User: The target is an SseB N-terminal domain-containing protein from Sulfobacillus thermosulfidooxidans: MDKQDNDMTRLLSALLPDETVVGNPYWALMQWKQDHLTGTLWTIPYHEHQVIPLFTSREQAEQVHLTINTPDQYVVRGLSRMHLHFVVRTASKETHFAVVDEILANGQFALTLITPQNLLARGV

The starting design is an 82-residue minibinder: SVEEELEELGRFAIHFAEFVLEVLESLVDFSIEFQGRKIELRDRVLRVRKEKNGREYEAVVELRPDGEIDPESLSARPLPPQ

This is the structural model for those sequences.
Amino acid sequence: MDKQDNDMTRLLSALLPDETVVGNPYWALMQWKQDHLTGTLWTIPYHEHQVIPLFTSREQAEQVHLTINTPDQYVVRGLSRMHLHFVVRTASKETHFAVVDEILANGQFALTLITPQNLLARGV
Amino acid sequence: SVEEELEELGRFAIHFAEFVLEVLESLVDFSIEFQGRKIELRDRVLRVRKEKNGREYEAVVELRPDGEIDPESLSARPLPPQ
Repeated sequence: MDKQDNDMTRLLSALLPDETVVGNPYWALMQWKQDHLTGTLWTIPYHEHQVIPLFTSREQAEQVHLTINTPDQYVVRGLSRMHLHFVVRTASKETHFAVVDEILANGQFALTLITPQNLLARGV
Repeated sequence: SVEEELEELGRFAIHFAEFVLEVLESLVDFSIEFQGRKIELRDRVLRVRKEKNGREYEAVVELRPDGEIDPESLSARPLPPQ
């Protein structure tokens, strides 16, 4: 028998946000493969970079989710401070993050690149 | 390149190990898939594997029971092909 169910649940919860996690302040599109989250965030090309868009509200993320090419492969999830910390620390060197400023009428949106340092700042 | 893949996998393994030590109260064995990587902790040895272009890469790091990573244990290499 395993007392390890509690520890395993704690690890998975720290890696994979469920539907109850509120963005703090960021929300993202996270890859949903068949019946589970993979932890991979939706990434798009932007100029010379691969960029992970981050949203500052659930509604904004849902709106963009309706417009992407593969909406069935992603779900909207809030990122806790712990989730965000891990994602930022483990992203490849070539990957950048951007905050979505506005969703435009034609389905495009304005992005502002943000450094890992600014993302990880706690706002204390 | 192979060197870039190994470097990134090693960084991932270190950060994942740090995360495990921060989150878990005791080191339990586990096997999960996360962000396209297979991650196994067994007997305090964390193994992270990923496949790219038909080749498999592995990074290994040892987690000490006192809550520290053994930095000299970090290794990353392509696994034997075929």

Where do they meet?

Advisor: The binder's first helix, first strand and adjoining loops cover a mostly helical site. Target Leu11, Ala14, Leu15, Met82 and Phe86 form a nonpolar patch, with charged Asp7, Arg10 and Lys93 nearby. All structures and binding effects here are computed, not measured.

User: The first mutant changes binder Arg44 to Asn in a loop and Tyr57 to Phe in strand 4. Neither original residue steadily touches the target. Is predicted affinity intact?

Advisor: Yes, it is about the same, so the start remains the running best. The replacements also lack steady contacts, which probably explains this, although binder Val23 gains a backbone hydrogen bond to target Arg10.

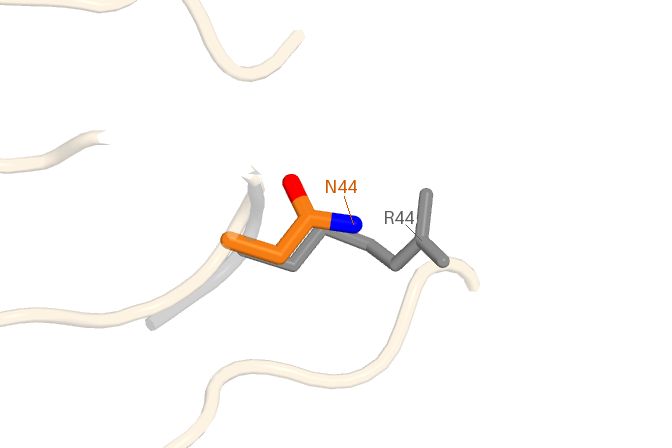
Arg44 to Asn, with no target residue near enough to draw; close-ups show old side chains gray, new ones orange and target residues blue. The close-ups each come from a single predicted structure, whose polar contacts are dashed; the text counts only contacts that most of the models share.

User: Binder loop residue Leu24 rests against target Asp7, to which binder Ser26 hydrogen-bonds. Does Leu24 to Val with Ser26 to Asp gain or lose predicted affinity?

Advisor: Neither. The valine keeps its contact, and binder Val20 reaches target Leu11. The aspartate gives up the hydrogen bond but, like binder Glu25, forms a salt bridge with target Lys3. Gains and losses may cancel.

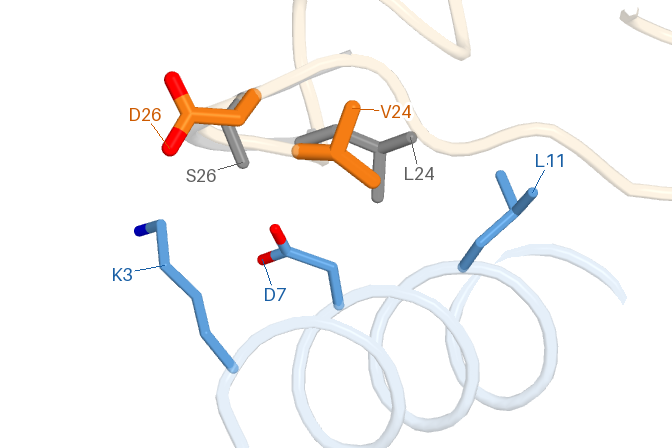
Leu24 to Val and Ser26 to Asp, with target Lys3, Asp7 and Leu11.

User: In strand 1, binder Ile32 grazes target Met8, Leu12 and Leu15, while binder Phe34 lies against target Leu15, Leu16, Gly39 and Phe86. Is Ile32 to Val with Phe34 to Leu predicted to bind better, worse or the same?

Advisor: About the same. The valine just brushes target Leu12, and the leucine retains target Leu15, Leu16 and Phe86, suggesting that position 34 can do without a ring.

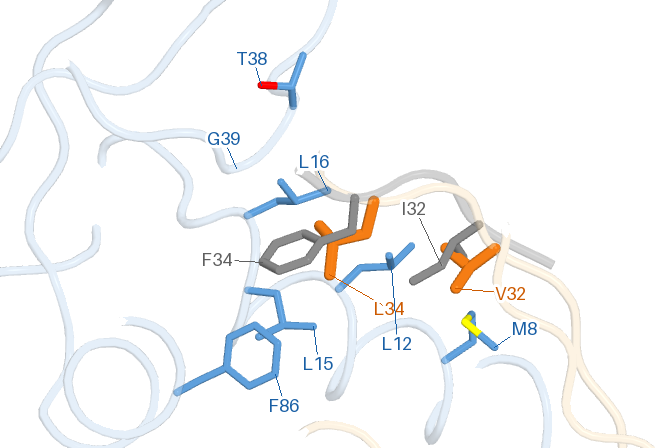
Ile32 to Val and Phe34 to Leu, with target Leu12, Leu15, Leu16 and Phe86.

User: In helix 1, binder Phe16 contacts target Leu15 and Phe86, and binder Val23 contacts target Arg10 and Ala14. Does Phe16 to Tyr with Val23 to Gln tighten or loosen the modelled complex?

Advisor: It loosens it, and no reliable pose emerges. A hydroxyl may be costly to bury against nonpolar residues, but this pair alone cannot show which edit is responsible.

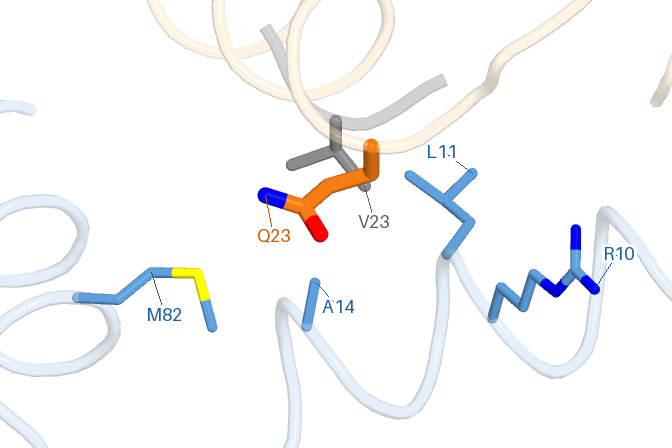
Val23 to Gln, with target Arg10, Leu11, Ala14 and Met82.

User: Binder Phe19, a turn beyond Phe16, spans target Leu11, Ala14, Leu15, Met82 and Phe86. Does Phe16 to Gly with Phe19 to Ala leave predicted affinity intact?

Advisor: No, it drops, and the binder's placement becomes uncertain. Removing both rings probably uncovers much of the nonpolar patch, and glycine may also weaken the helix.

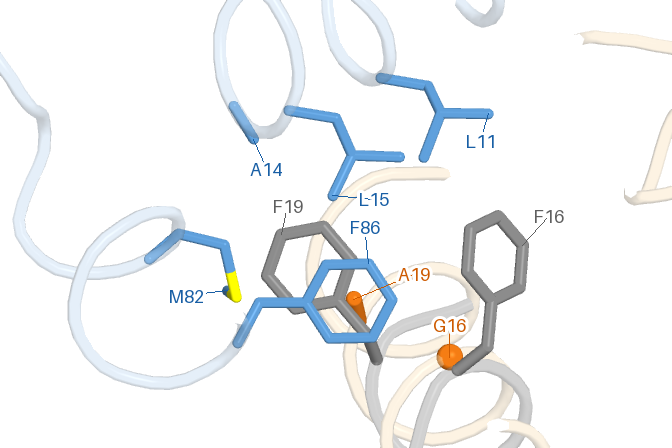
Phe16 to Gly and Phe19 to Ala, with target Leu11, Ala14, Leu15, Met82 and Phe86.

User: Binder Glu7, in helix 1, makes a salt bridge with target Lys93. Tell me whether Glu7 to Arg gains or loses computed affinity.

Advisor: Neither; it is essentially unchanged. The arginine finds no lasting partner, while binder Val23 adds a backbone hydrogen bond to target Arg10. The bridge seems dispensable, as ion pairs exposed to water often are.

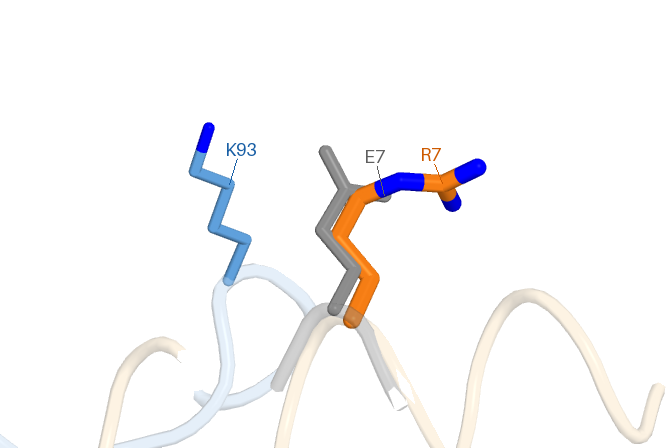
Glu7 to Arg, with target Lys93.

User: Both binder Phe16 and Phe19 touch target Leu15 and Phe86. Is Phe16 to Ser with Phe19 to Tyr expected to bind better than the running best, worse or the same?

Advisor: Far worse, with no dependable pose to inspect. Both edits bring hydroxyls to a greasy surface and serine also removes bulk, so either could contribute.

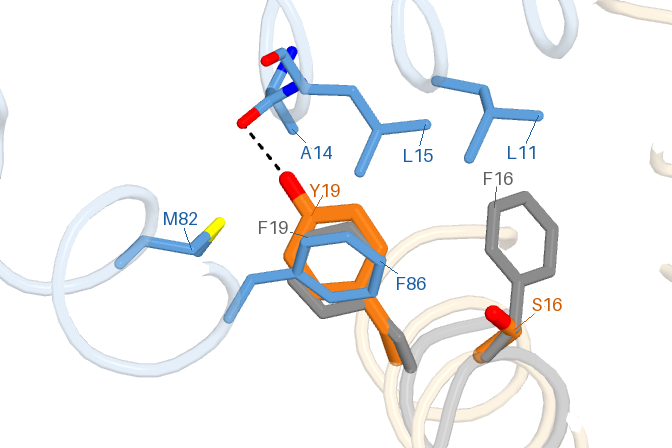
Phe16 to Ser and Phe19 to Tyr, with target Leu11, Leu15, Met82 and Phe86.

User: Binder Phe12, in helix 1, sits against target Phe86 and Thr90, and binder Phe34 shares that target ring. In the model, does Phe12 to Leu with Phe34 to Gln tighten or loosen the complex?

Advisor: It loosens it greatly, leaving the new contacts unclear. Less nonpolar cover around target Phe86 is a plausible cause, though the two edits are not separated.

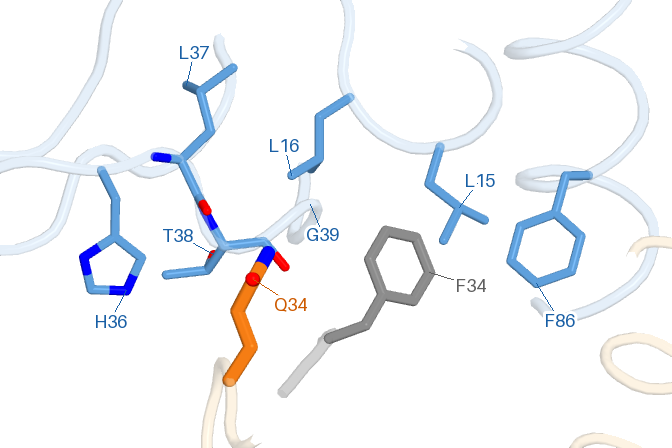
Phe34 to Gln laid onto the earlier design's pose, with target Leu15, Leu16, Gly39 and Phe86.

User: Binder loop residue Val28 touches target Gln4 and Asp7, while binder Glu56 in strand 4 has no steady contact. Does predicted affinity survive Val28 to Gly with Glu56 to Leu?

Advisor: Yes, it is about level. Glycine only skims target Gln4, and the leucine finds no regular partner. The valine's packing apparently adds little.

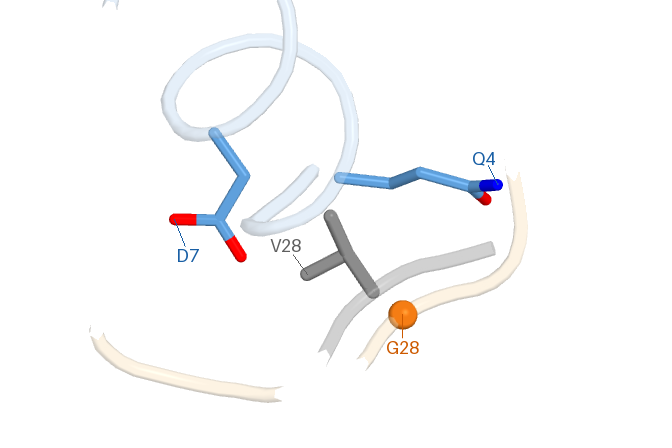
Val28 to Gly, with target Gln4 and Asp7.

User: Phe12 to Ser replaces the ring on target Phe86 and Thr90, and Ile32 to Val shortens a lightly touching strand residue. Does the pair gain or lose predicted affinity?

Advisor: It loses affinity, and the binder cannot be placed with confidence. Serine is the likelier cause, since Ile32 to Val is tolerated alongside Phe34 to Leu.

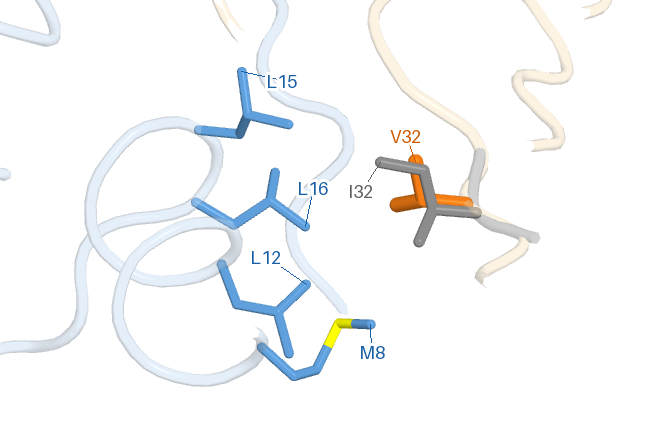
Ile32 to Val, with target Met8, Leu12, Leu15 and Leu16.

User: Take Val23 to Gln alone, where the valine meets target Arg10 and Ala14. Is predicted binding better, worse or the same?

Advisor: About the same. Glutamine keeps the contact with target Ala14, so this position seems to accept a polar group. That points to Phe16 to Tyr as the likely problem in the earlier pair.

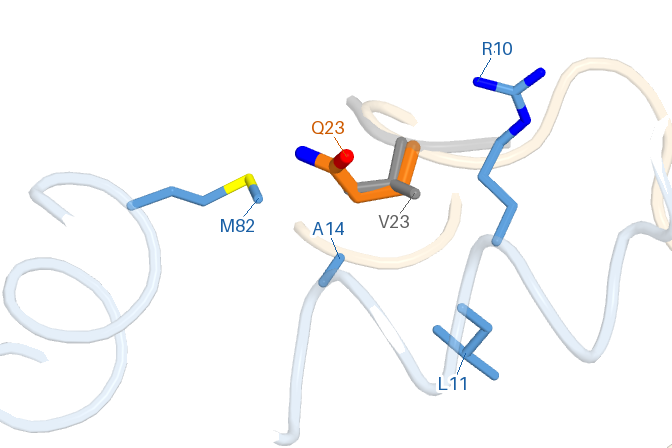
Val23 to Gln, with target Arg10, Leu11, Ala14 and Met82.

User: Does Phe12 to Thr alone, at the contact with target Phe86 and Thr90, tighten or loosen the computed complex?

Advisor: It loosens it, with no trustworthy pose. Threonine is probably too short and polar to replace the ring's packing, and its branching is less suited to a helix.

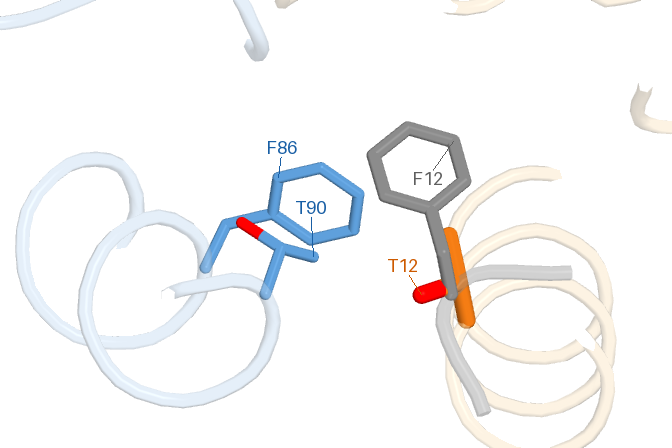
Phe12 to Thr, with target Phe86 and Thr90.

User: Does Phe16 to Asp, replacing the ring against target Leu15 and Phe86, leave expected affinity intact?

Advisor: No, it drops sharply, and the binding arrangement is unresolved. The edit likely both removes packing and puts a charge where nonpolar neighbors cannot compensate for lost water. The start is still the running best.

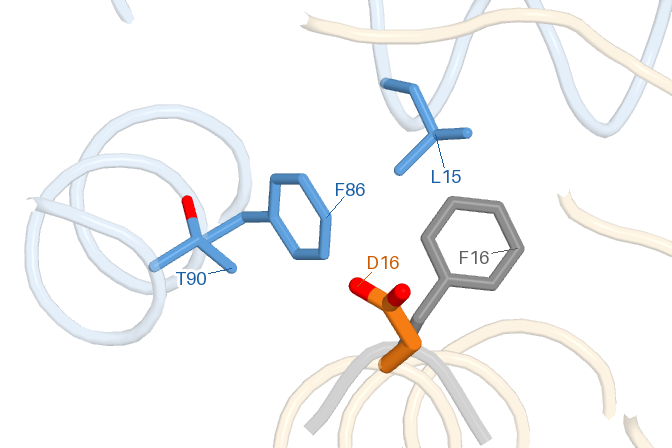
Phe16 to Asp, with target Leu15, Phe86 and Thr90.

User: Tell me whether Leu24 to Val alone, at the loop contact with target Asp7, gains or loses predicted affinity.

Advisor: It gains affinity and becomes the running best. Valine still touches target Asp7. Binder Glu25 adds a backbone hydrogen bond to that residue and binder Val20 meets target Leu11, while binder Val23 leaves target Ala14 and binder Glu4 moves away from target Glu94. The smaller side chain may let the loop settle better, a benefit that Ser26 to Asp appears to offset in the earlier pair.

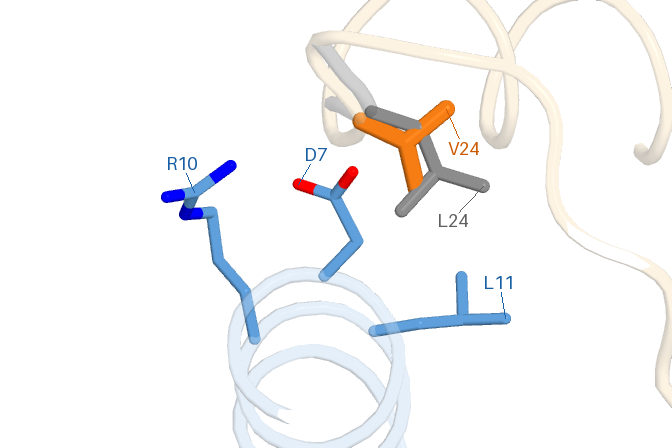
Leu24 to Val, with target Asp7, Arg10 and Leu11.

User: With that edit kept, binder Phe19 still spans the nonpolar patch, and binder Ile32 grazes target Leu12. Is Phe19 to Leu with Ile32 to Leu predicted to bind better, worse or the same?

Advisor: Better, and both edits carry forward. Binder Leu19 retains target Leu11, Ala14, Leu15, Met82 and Phe86, while binder Leu32 lightly touches target Met8, Leu11 and Leu12. Binder Glu4 again approaches target Glu94. Leucine may fit more comfortably, but the contacts do not clearly explain the gain or assign it to either edit.

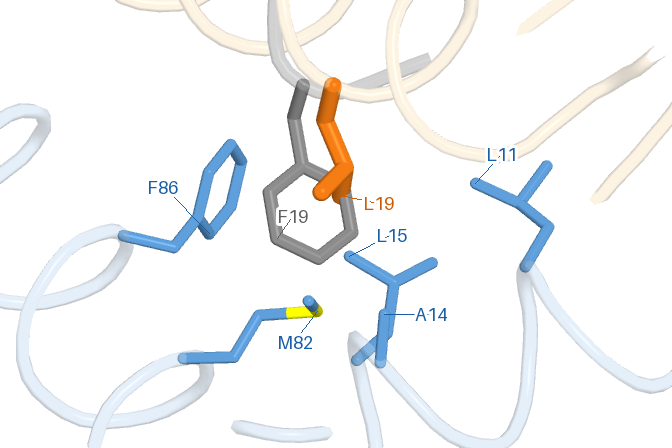
Phe19 to Leu, with target Leu11, Ala14, Leu15, Met82 and Phe86.

User: Binder Val28 now rests on target Gln4, and binder Phe34 on target Leu15, Leu16, Gly39 and Phe86. Does Val28 to Ala with Phe34 to Val tighten or loosen the modelled complex?

Advisor: It tightens it, so both join the running best. Alanine keeps target Gln4, the new valine keeps only target Leu16, and binder Glu25 stops packing against target Arg10. These reduced contacts do not account for the improvement, and neither edit is isolated.

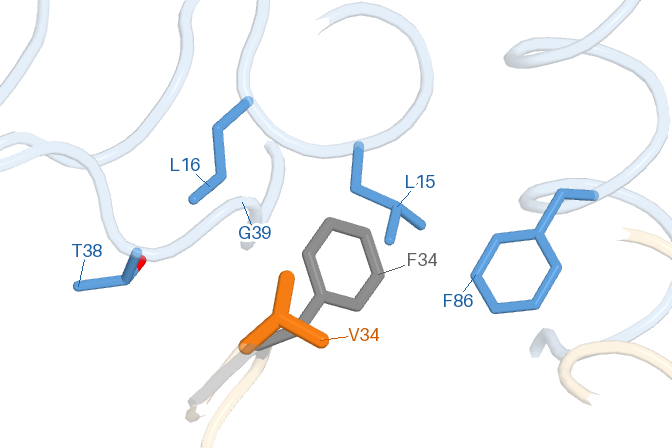
Phe34 to Val, with target Leu15, Leu16, Gly39 and Phe86.

User: Binder Glu4, in helix 1, sits near the like charge of target Glu94. Binder loop residue Gln35 bonds backbone to backbone with target Thr38, and both touches target Gly39 and hydrogen-bonds to its backbone. Does Glu4 to Val with Gln35 to Leu preserve predicted affinity?

Advisor: No, it drops, so neither is kept. The valine has no steady contact. The leucine retains the bond to target Thr38 and lies against target Gly39 and Phe86, but loses the Gly39 hydrogen bond. That loss may outweigh added strand packing and a restored bridge from binder Glu7 to target Lys93, though Glu4 to Val could also contribute.

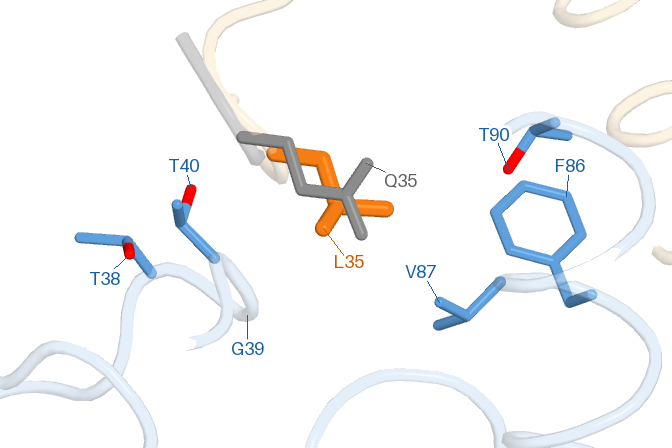
Gln35 to Leu, with target Thr38, Gly39 and Phe86.

User: In helix 1, binder Glu8 leans on target Ser92, and binder Phe12 on target Phe86 and Thr90. Does Glu8 to Asn with Phe12 to Lys gain or lose computed affinity?

Advisor: It loses a great deal, and no pose is convincing. A charged residue replacing the ring is the likelier cause, given the other edits at position 12, but the asparagine's share is unknown.

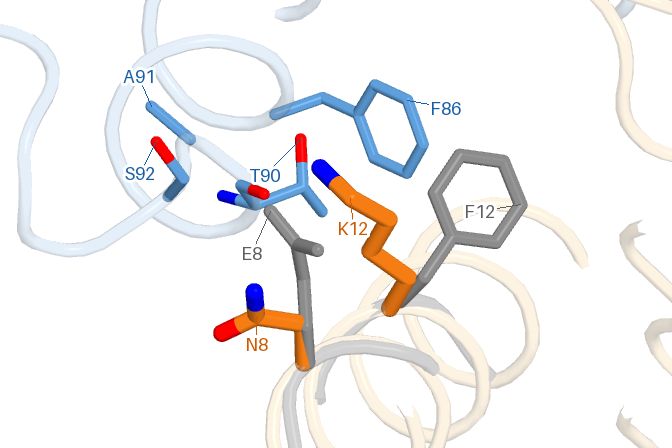
Glu8 to Asn and Phe12 to Lys laid onto the earlier design's pose, with target Phe86, Thr90 and Ser92.

User: Is Phe12 to Gln alone, at that same contact with target Phe86 and Thr90, predicted to bind better than the running best, worse or the same?

Advisor: Far worse. Glutamine touches target Thr90 and hydrogen-bonds to its backbone, but loses target Phe86. Binder Glu8 gains a bond to the backbone of target Lys93, yet binder Phe16 leaves target Leu15, and binder Leu19 and Val23 leave target Met82. The new hydrogen bonds apparently cannot repay the lost nonpolar packing.

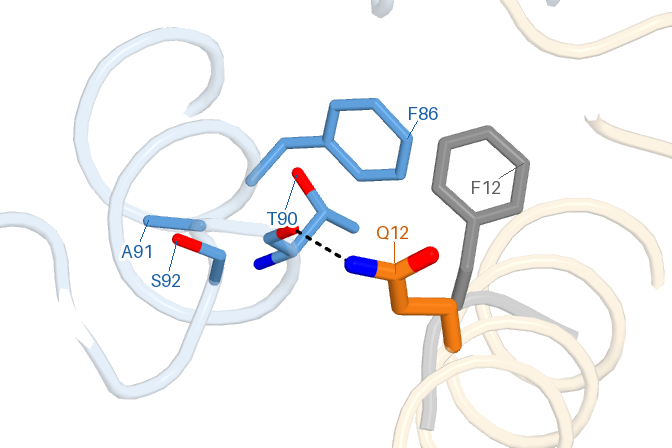
Phe12 to Gln, with target Phe86, Thr90, Ala91 and Ser92.

User: Which design is best overall?

Advisor: It combines Phe19 to Leu, Leu24 to Val, Val28 to Ala, Ile32 to Leu and Phe34 to Val. Its interface is confidently modelled, and it is predicted to bind far better than the start.

Its sequence is: SVEEELEELGRFAIHFAELVLEVVESLADFSLEVQGRKIELRDRVLRVRKEKNGREYEAVVELRPDGEIDPESLSARPLPPQ

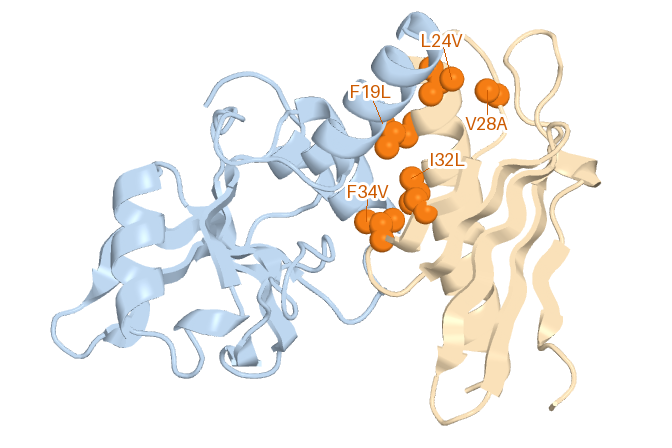
The whole final complex, with the target pale blue, the binder pale orange and side chains that differ from the start as orange spheres.

User: What does this target want from a binder?

Advisor: The predictions favor a nonpolar helix face, with binder Phe12 against target Phe86 and Thr90, binder Phe16 against target Leu15 and Phe86, and a sizeable hydrophobic residue such as leucine at 19 across the patch.

Around that core, they favor valine at binder position 24 and accept alanine at 28, leucine at 32 and valine at 34, so more bulk is not always useful. Binder Ser26 and Gln35 seem worth keeping for their hydrogen bonds to target Asp7 and Gly39, although that evidence comes from paired edits. Binder positions 7, 23, 44, 56 and 57 tolerate the edits tried.

Above all, the predictions argue against small, polar or charged replacements at binder positions 12 and 16, where even tyrosine at 16 looks unfavorable, and against trading nonpolar contact with the central patch for hydrogen bonds at its edge.